Target, a helix-turn-helix transcriptional regulator from Verrucomicrobiae (possibly a single domain of it): MPSAPDNHDAHDYAERIRERLPRRHQELRERCGLSMYALWLKCGVSRDTISRVEGGDTIPGVHVLARLAWGLGVTLEKFFGD

Starting design, a 64-residue minibinder: DSEFMSLAEFPVFLLGMAARRQGLSDRDYLRILERQIRDAERRGDRELVEALRREYEEVRRRLA

Folding the sequences together gives this model.
């Protein structure tokens, strides 16, 4: 089993990451000094999609996650980390 | 290809990413997926079972 905190089931680990993702995305974006609009221009992910991710409404698809990570200057690993 | 990922797809995506980071063999990863499938079946989480089974078959095909 991957190194999730208590090494429990994948459902519980994913739920913890999902709960943190909105704030994590916002933190990384703000550290870059990017508005949602500027991030859209940089990585091609629409402002509406970025807003929904930071609002906690959705989980981005894999291709969207890759573009966001690229735009934020991080790996997916770092994107999901503390 | 979807703009969004389902709640069932997300845990499977994270498992795959973590397995690659740890350098797990496909055989070891299949064992993890089998356990995750059993756990999801016990909870009655049909969508997660289906997502895990799709990942299992994809990995198994790589071993063929």
């Amino acid at each position: 089993m991957p190194s999730a905190p208590d090494n429990h089931d994948a459902h519980d680990y994913a739920e913890r990451i999902r709960e943190r993702l909105p704030r994590r995305h916002q933190e990384l974006r703000e550290r870059c000094g990017l508005s949602m609009y500027a991030l859209w221009l940089k990585c091609g992910v629409s402002r509406d999609t970025i807003s929904r991710v930071e609002g906690g409404d959705t989980i981005p698809g894999v291709h969207v996650l890759a573009r966001l990570a690229w735009g934020l200057g991080v790996t997916l690993e770092k994107f999901f980390g503390d | 290809d979807s703009e969004f990922m389902s709640l069932a797809e997300f845990p499977v995506f994270l498992l795959g990413m973590a397995a690659r980071r740890q350098g797990l063999s496909d055989r070891d990863y299949l064992r993890i997926l089998e356990r995750q499938i059993r756990d999801a079946e016990r909870r009655g989480d049909r969508e997660l079972v289906e997502a895990l089974r799709r990942e299992y078959e994809e990995v198994r095909r790589r071993l063929a």

The site combined a nonpolar patch, formed by target Ala14, Ile17, Ile59, Val62, Leu65, Leu76 and Phe80, with the target's more polar N-terminal stretch. Binder helix 1 covered the patch with Phe10, Phe13, Leu14 and Met17, while binder Glu3 and Met5, in the preceding loop, formed backbone hydrogen bonds with target Gly61 and Ile59. From binder helix 2, Gln36 and Arg43 reached target Ala10 and Asp9, respectively. All structures and binding changes described here were computed, and none was measured experimentally.

## Design 1: positions 1, 6, 10 and 19

With Asp1Thr, Ser6Leu, Phe10Met and Ala19Phe together, the modelled interface deteriorated sharply, and the binder could not be placed reliably. Binder Phe10 had rested against target Ala14, Ile17, Arg18, Ile59 and Phe80, whereas the other three positions had little or no contact. Losing that ring is a plausible cause, although the mutations were not separated.

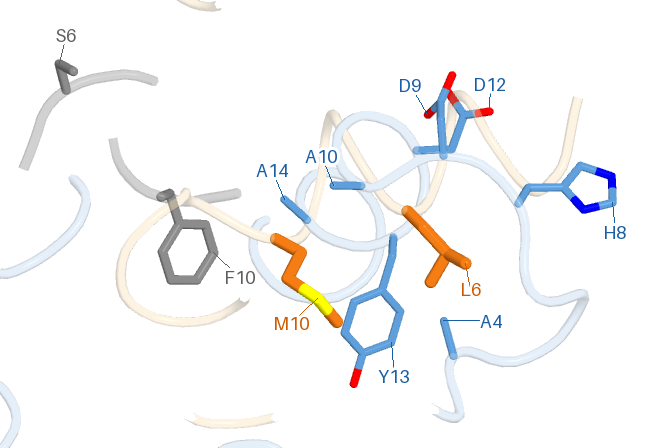
Phe10Met and Ser6Leu laid onto the earlier pose, with old side chains in gray, new ones in orange and target residues, including Ala10, Tyr13 and Ala14, in blue. These views use one predicted model apiece and draw its polar contacts as dashes; only those that persist from model to model count as bonds in the text.

## Design 2: position 36

Gln36Glu made the modelled interface deteriorate. Like glutamine, the glutamate touched target Ala10 and hydrogen-bonded to its backbone, but it also brought a negative charge close to target Asp9. Repulsion may have contributed in this setting.

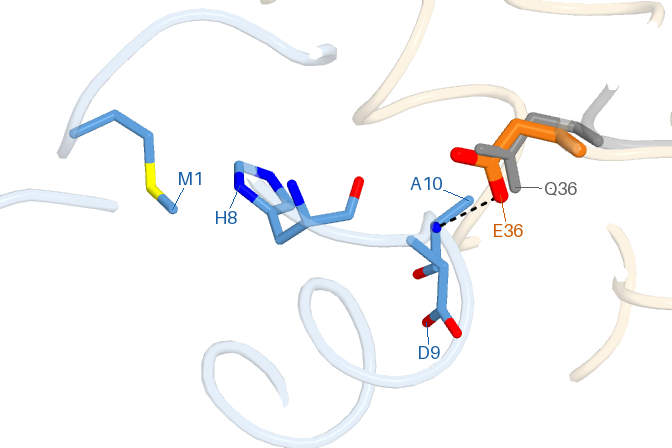
Gln36Glu with target His8, Asp9 and Ala10.

## Design 3: position 3

After Glu3Trp, the modelled interface deteriorated. This loop residue kept its backbone bond to target Gly61 but exchanged a hydrogen bond with target Thr49 for contact with Val64, and binder Phe10 lost touch with target Ala14. The bulky ring apparently did not compensate for the polar contact.

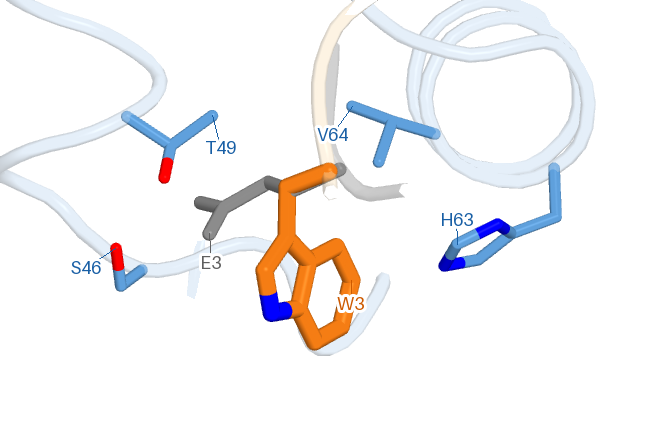
Glu3Trp with target Thr49, His63 and Val64.

## Design 4: position 35

Arg35Tyr caused a large deterioration of the modelled interface, leaving no dependable binding mode. Binder Arg35, in helix 2, had made no consistent contact with the target, so the contacts do not explain the result.

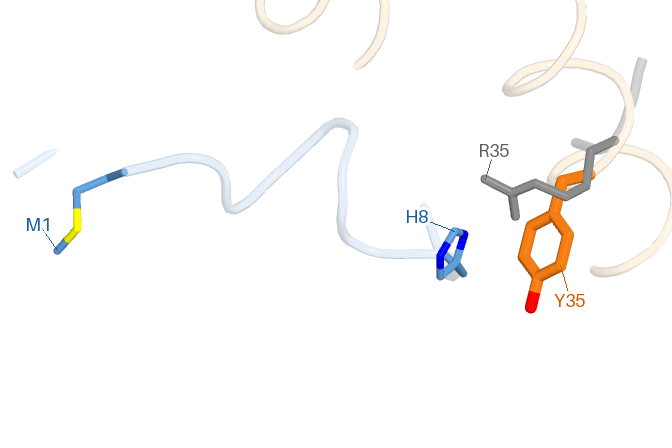
Arg35Tyr with target Met1 and His8.

## Design 5: positions 14, 21, 35 and 45

Leu14Asn, Arg21Lys, Arg35Lys and Asp45Leu were combined, and the modelled interface deteriorated so far that the binder's placement became uncertain. Binder Leu14 had nestled among target Tyr13, Ala14, Ile17 and Phe80, where a polar amide would be poorly accommodated. The other positions were marginal to the interface, but they cannot be excluded, particularly as position 35 had already proved sensitive.

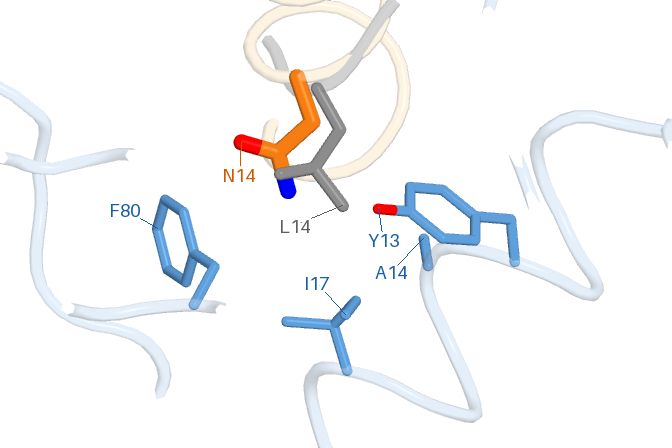
Leu14Asn laid onto the earlier pose, with target Tyr13, Ala14, Ile17 and Phe80.

## Design 6: position 11

Pro11Thr improved the modelled interface, and this design became the running best. In binder helix 1, proline had touched target Ala10 and Ala14, while threonine here touched only Ala10. Binder Leu7, however, gained contacts with target Ala14, Glu15 and Ile59, and binder Gln36 lost its bond to the Ala10 backbone. Removing the rigid proline may have let the start of the helix settle closer to the target.

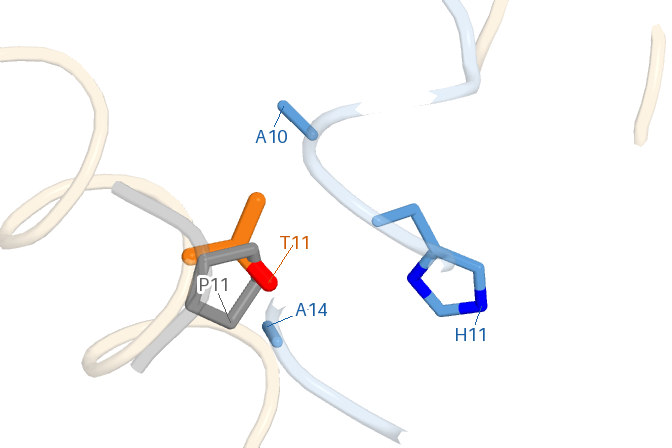
Pro11Thr with target Ala10, His11 and Ala14.

## Design 7: position 32

Ile32Val left the modelled interface essentially unchanged and was not retained. In binder helix 2, isoleucine had grazed target Pro5, and valine made firmer contact with it. This peripheral contact seemed to matter little.

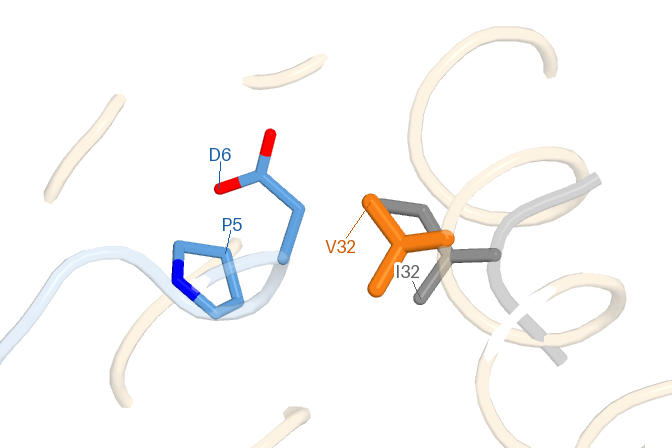
Ile32Val with target Pro5 and Asp6.

## Design 8: positions 4, 11, 36 and 48

The combination of Phe4Tyr, Thr11Arg, Gln36Met and Leu48Met produced a severe deterioration of the modelled interface, with no credible docked position. Binder Phe4 had lain against target Thr58 and Thr11 against Ala10; Gln36 had bonded to the backbone of target Asn7, and Leu48 had brushed His11. Crowding by arginine or loss of the glutamine's hydrogen bond could have contributed, but no single cause was isolated.

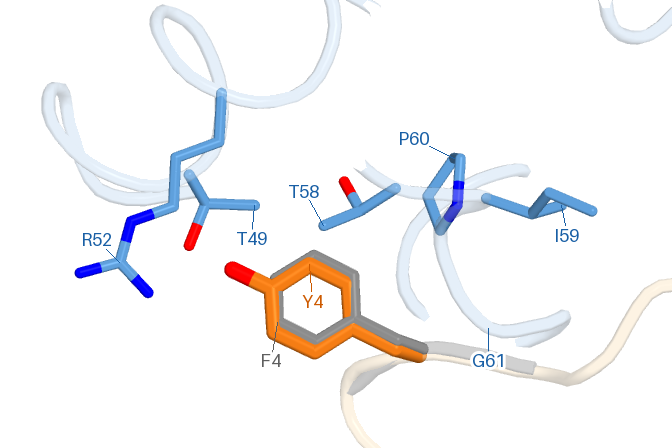
Phe4Tyr with target Arg52, Thr58 and Ile59.

## Design 9: position 19

The modelled interface improved with Ala19Ile, which joined Pro11Thr in the running best. Neither side chain at this helix 1 position made lasting contact with the target. A backbone hydrogen bond appeared between distant binder Ser2 and target His63, so the benefit was presumably indirect; local contacts do not account for it.

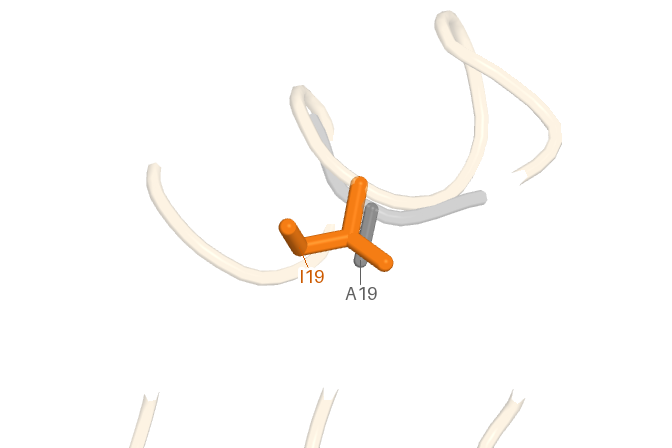
Ala19Ile, with no target residue close enough to be drawn.

## Design 10: position 11

Thr11Ser made no appreciable difference to the modelled interface, and threonine stayed. In the running best, it touched target Ala10 and Ala14; serine only skimmed these and His11, while binder Phe10 regained contact with Ala14. This fits the idea that the earlier gain came from removing proline more than from threonine's own packing.

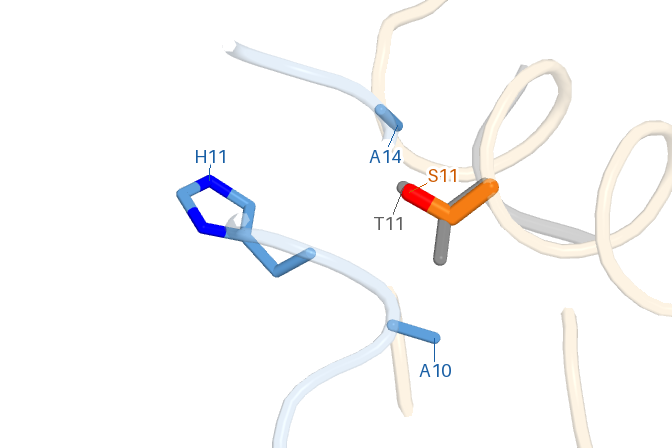
Thr11Ser with target Ala10, His11 and Ala14.

## Design 11: position 19

With Ile19Val, the modelled interface held steady, and isoleucine was kept. Valine likewise stayed clear of the target, although binder Glu3 gained packing against target Thr49. Either branched side chain appeared able to supply the indirect benefit.

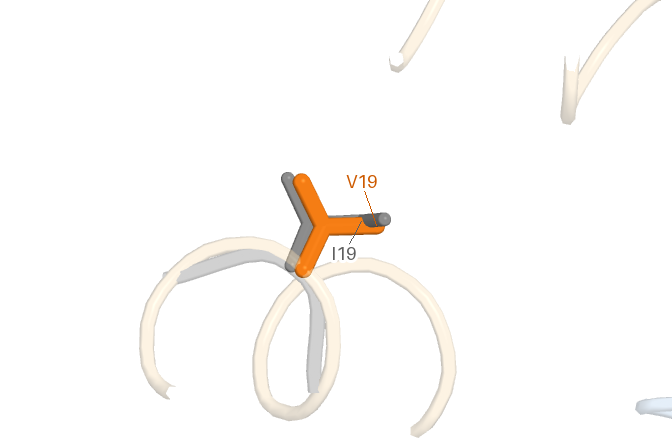
Ile19Val, with no target residue near enough to be shown.

## Design 12: position 17

Met17Leu had little effect on the modelled interface and was not carried forward. Methionine had reached target Leu76 and Phe80, whereas the shorter leucine reached only Phe80. Binder Phe13 gained contact with target Leu65, possibly offsetting the loss.

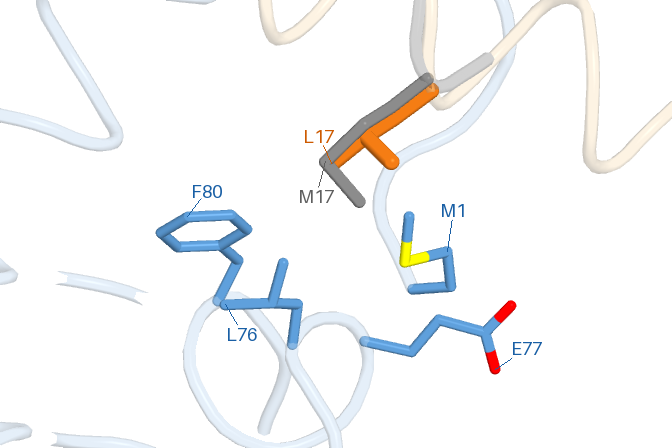
Met17Leu with target Leu76, Glu77 and Phe80.

## Design 13: position 7

Under Leu7Glu, the modelled interface deteriorated. Leucine, at the start of binder helix 1, had covered target His11, Ala14, Glu15, Arg18 and Ile59. Glutamate formed a salt bridge with Arg18 and still touched Ile59 but lost the rest. Broad nonpolar coverage seemed worth more than the ion pair, and nearby target Glu15 may also have disfavored an acid.

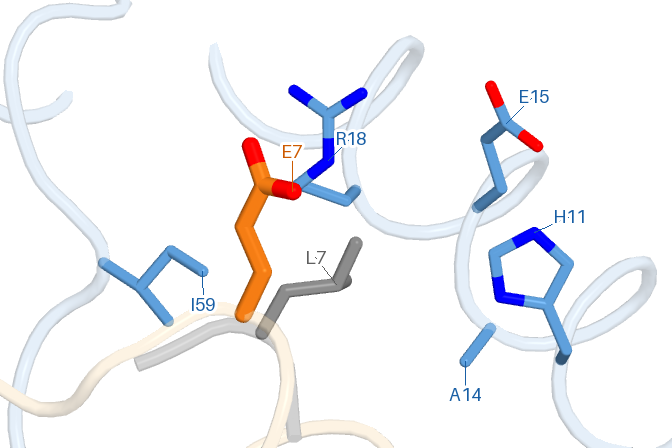
Leu7Glu with target Ala14, Glu15, Arg18 and Ile59.

## Design 14: position 39

Asp39Asn brought an improvement in the modelled interface and entered the running best. The aspartate, in binder helix 2, had leaned on target His8, while asparagine only lightly touched Asp9. Since packing did not increase, removal of a negative charge near the target's acidic N-terminal stretch is the likelier explanation.

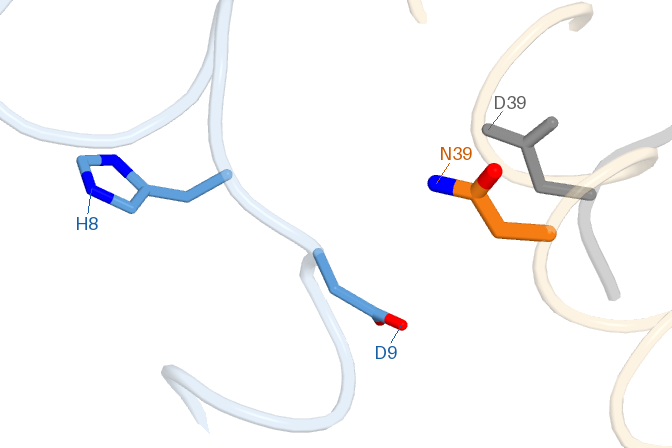
Asp39Asn with target His8 and Asp9.

## Design 15: positions 7, 17, 36 and 45

When Leu7Phe, Met17Arg, Gln36Glu and Asp45Asn were introduced together, the modelled interface improved, and all four passed into the running best. Binder Phe7 kept leucine's contacts with target Ala14, Glu15, Arg18 and Ile59 and also reached His11, which leucine had touched only in some models. Binder Arg17 still lay against target Leu76 and Phe80, trading contact with Glu77 for a salt bridge to Asp82. Position 45 remained at the fringe of target His11, and binder Ala18 and Asn39 now rested against target Pro2 and Asp9, respectively.

Binder Glu36 kept the bond to the target Ala10 backbone but again sat near Asp9. This mutation had been unfavorable alone, so it may have been outweighed by the others or better tolerated once binder Asp39 and Asp45 were neutralized. No individual mutation could be credited.

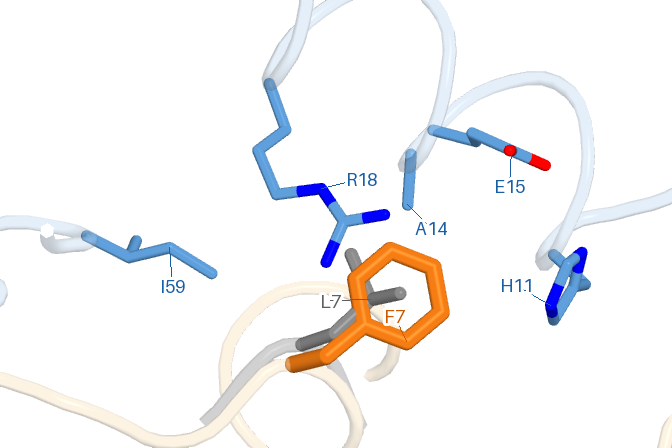
Leu7Phe with target His11, Ala14, Glu15, Arg18 and Ile59.

## Design 16: position 18

Ala18Phe neither improved nor weakened the modelled interface noticeably, so alanine remained. The ring extended this helix 1 residue's contact from target Pro2 to Met1, and binder Phe4 gained contact with target Ile59. Covering more of the target's probably flexible terminus appeared to offer little.

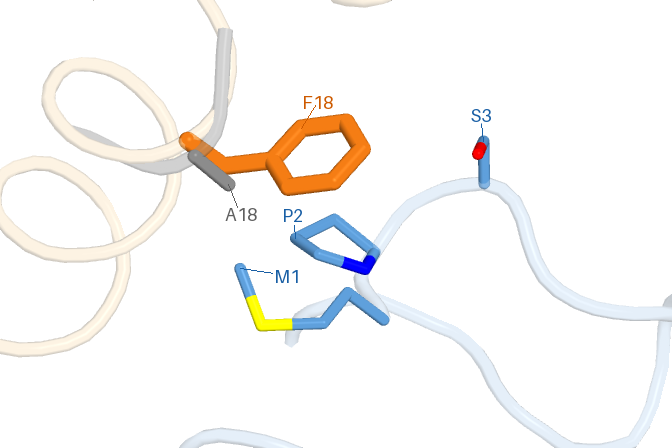
Ala18Phe with target Met1, Pro2 and Ser3.

## Design 17: position 17

The modelled interface was about the same after Arg17Gln, which was not adopted. Glutamine gave up the salt bridge to target Asp82 and the contact with Phe80, and only just reached Leu76; binder Phe4 also lost target Arg52. These losses were tolerated, suggesting that Arg17 was not the main source of the gain in design 15.

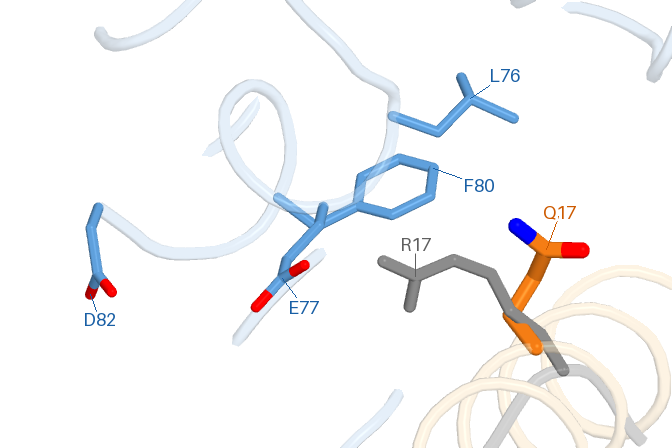
Arg17Gln with target Leu76, Phe80 and Asp82.

## Design 18: position 2

Ser2Lys left the modelled interface much as it was, and the running best stood. Serine, in the binder's N-terminal loop, had made glancing contact with target Gly61, and lysine merely added a similar touch on Val64. Binder Phe4 gained contact with target Ile59, to no evident benefit.

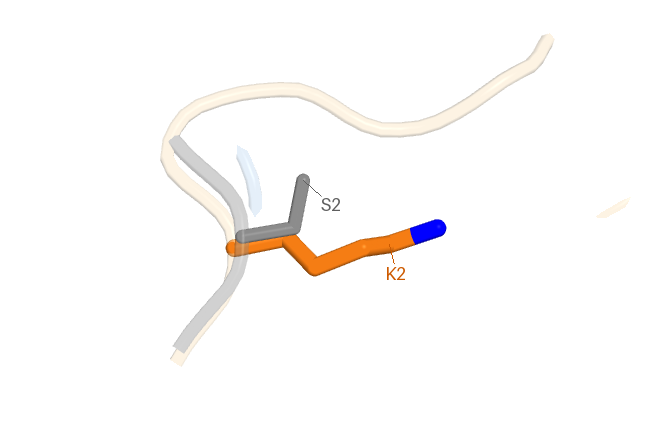
Ser2Lys, with no target residue within drawing range.

## Design 19: position 36

Glu36Arg led to a steep deterioration of the modelled interface. Although it removed the like charge beside target Asp9, arginine lay against target Asp6 and Asn7 instead, abandoning Asp9, Ala10 and the backbone hydrogen bond. Binder Phe4, Ala18 and Asn39 also lost their respective contacts with target Arg52, Pro2 and Asp9. The longer side chain may have disturbed the fit of the target's N-terminal stretch, outweighing any electrostatic advantage.

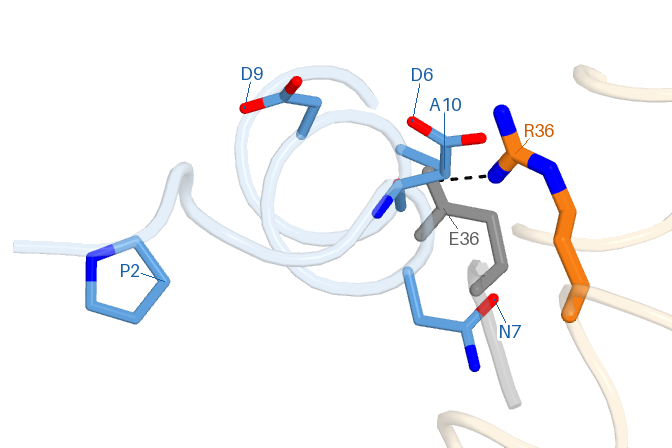
Glu36Arg with target Asp6, Asn7, Asp9 and Ala10.

## Overall result and preferences of the target

Design 15 was the best overall, carrying Leu7Phe, Pro11Thr, Met17Arg, Ala19Ile, Gln36Glu, Asp39Asn and Asp45Asn. Its modelled interface was greatly improved over the start and was predicted with confidence.

Final sequence: DSEFMSFAEFTVFLLGRAIRRQGLSDRDYLRILEREIRNAERRGNRELVEALRREYEEVRRRLA

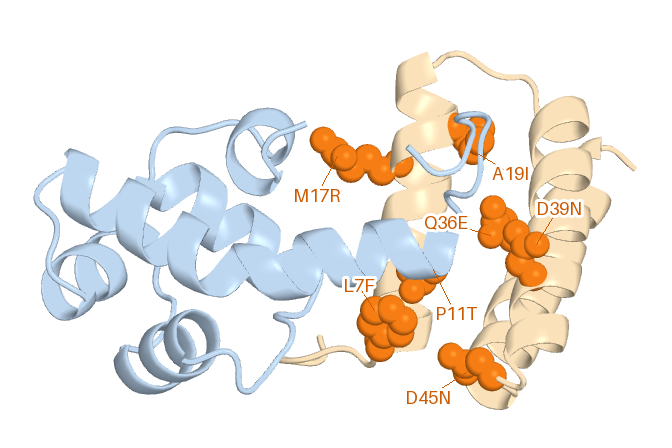
The whole final complex, with the target in pale blue, the binder in pale orange and side chains that differ from the start as orange spheres.

The predictions favored large nonpolar side chains on binder helix 1: Phe10, Phe13 and Leu14 over target Ile17, Val62 and Phe80, and leucine or phenylalanine at position 7 beside target Ala14 and Ile59. Phe10 and Leu14 were changed only in combinations and Phe13 never, so their importance rests mainly on their contacts. A small threonine or serine suited position 11, and isoleucine or valine suited position 19, away from the target. Binder positions 2, 17, 18 and 32 tolerated the replacements tried.

Around this core, the favored models kept backbone bonds from binder Glu3 and Met5 to target Gly61 and Ile59, and the hydrogen bond from Glu3 to target Thr49. The acidic rim was met by binder Arg43, paired with target Asp9 and Asp12, by binder Arg21, paired with target Glu77, and by neutral asparagine at position 39. Position 36 accommodated glutamine or, depending on context, glutamate. The predictions argued against tryptophan at binder position 3, glutamate at 7, proline at 11, tyrosine at 35, arginine at 36 and aspartate at 39, and did not favor gaining a charge match at the expense of packing.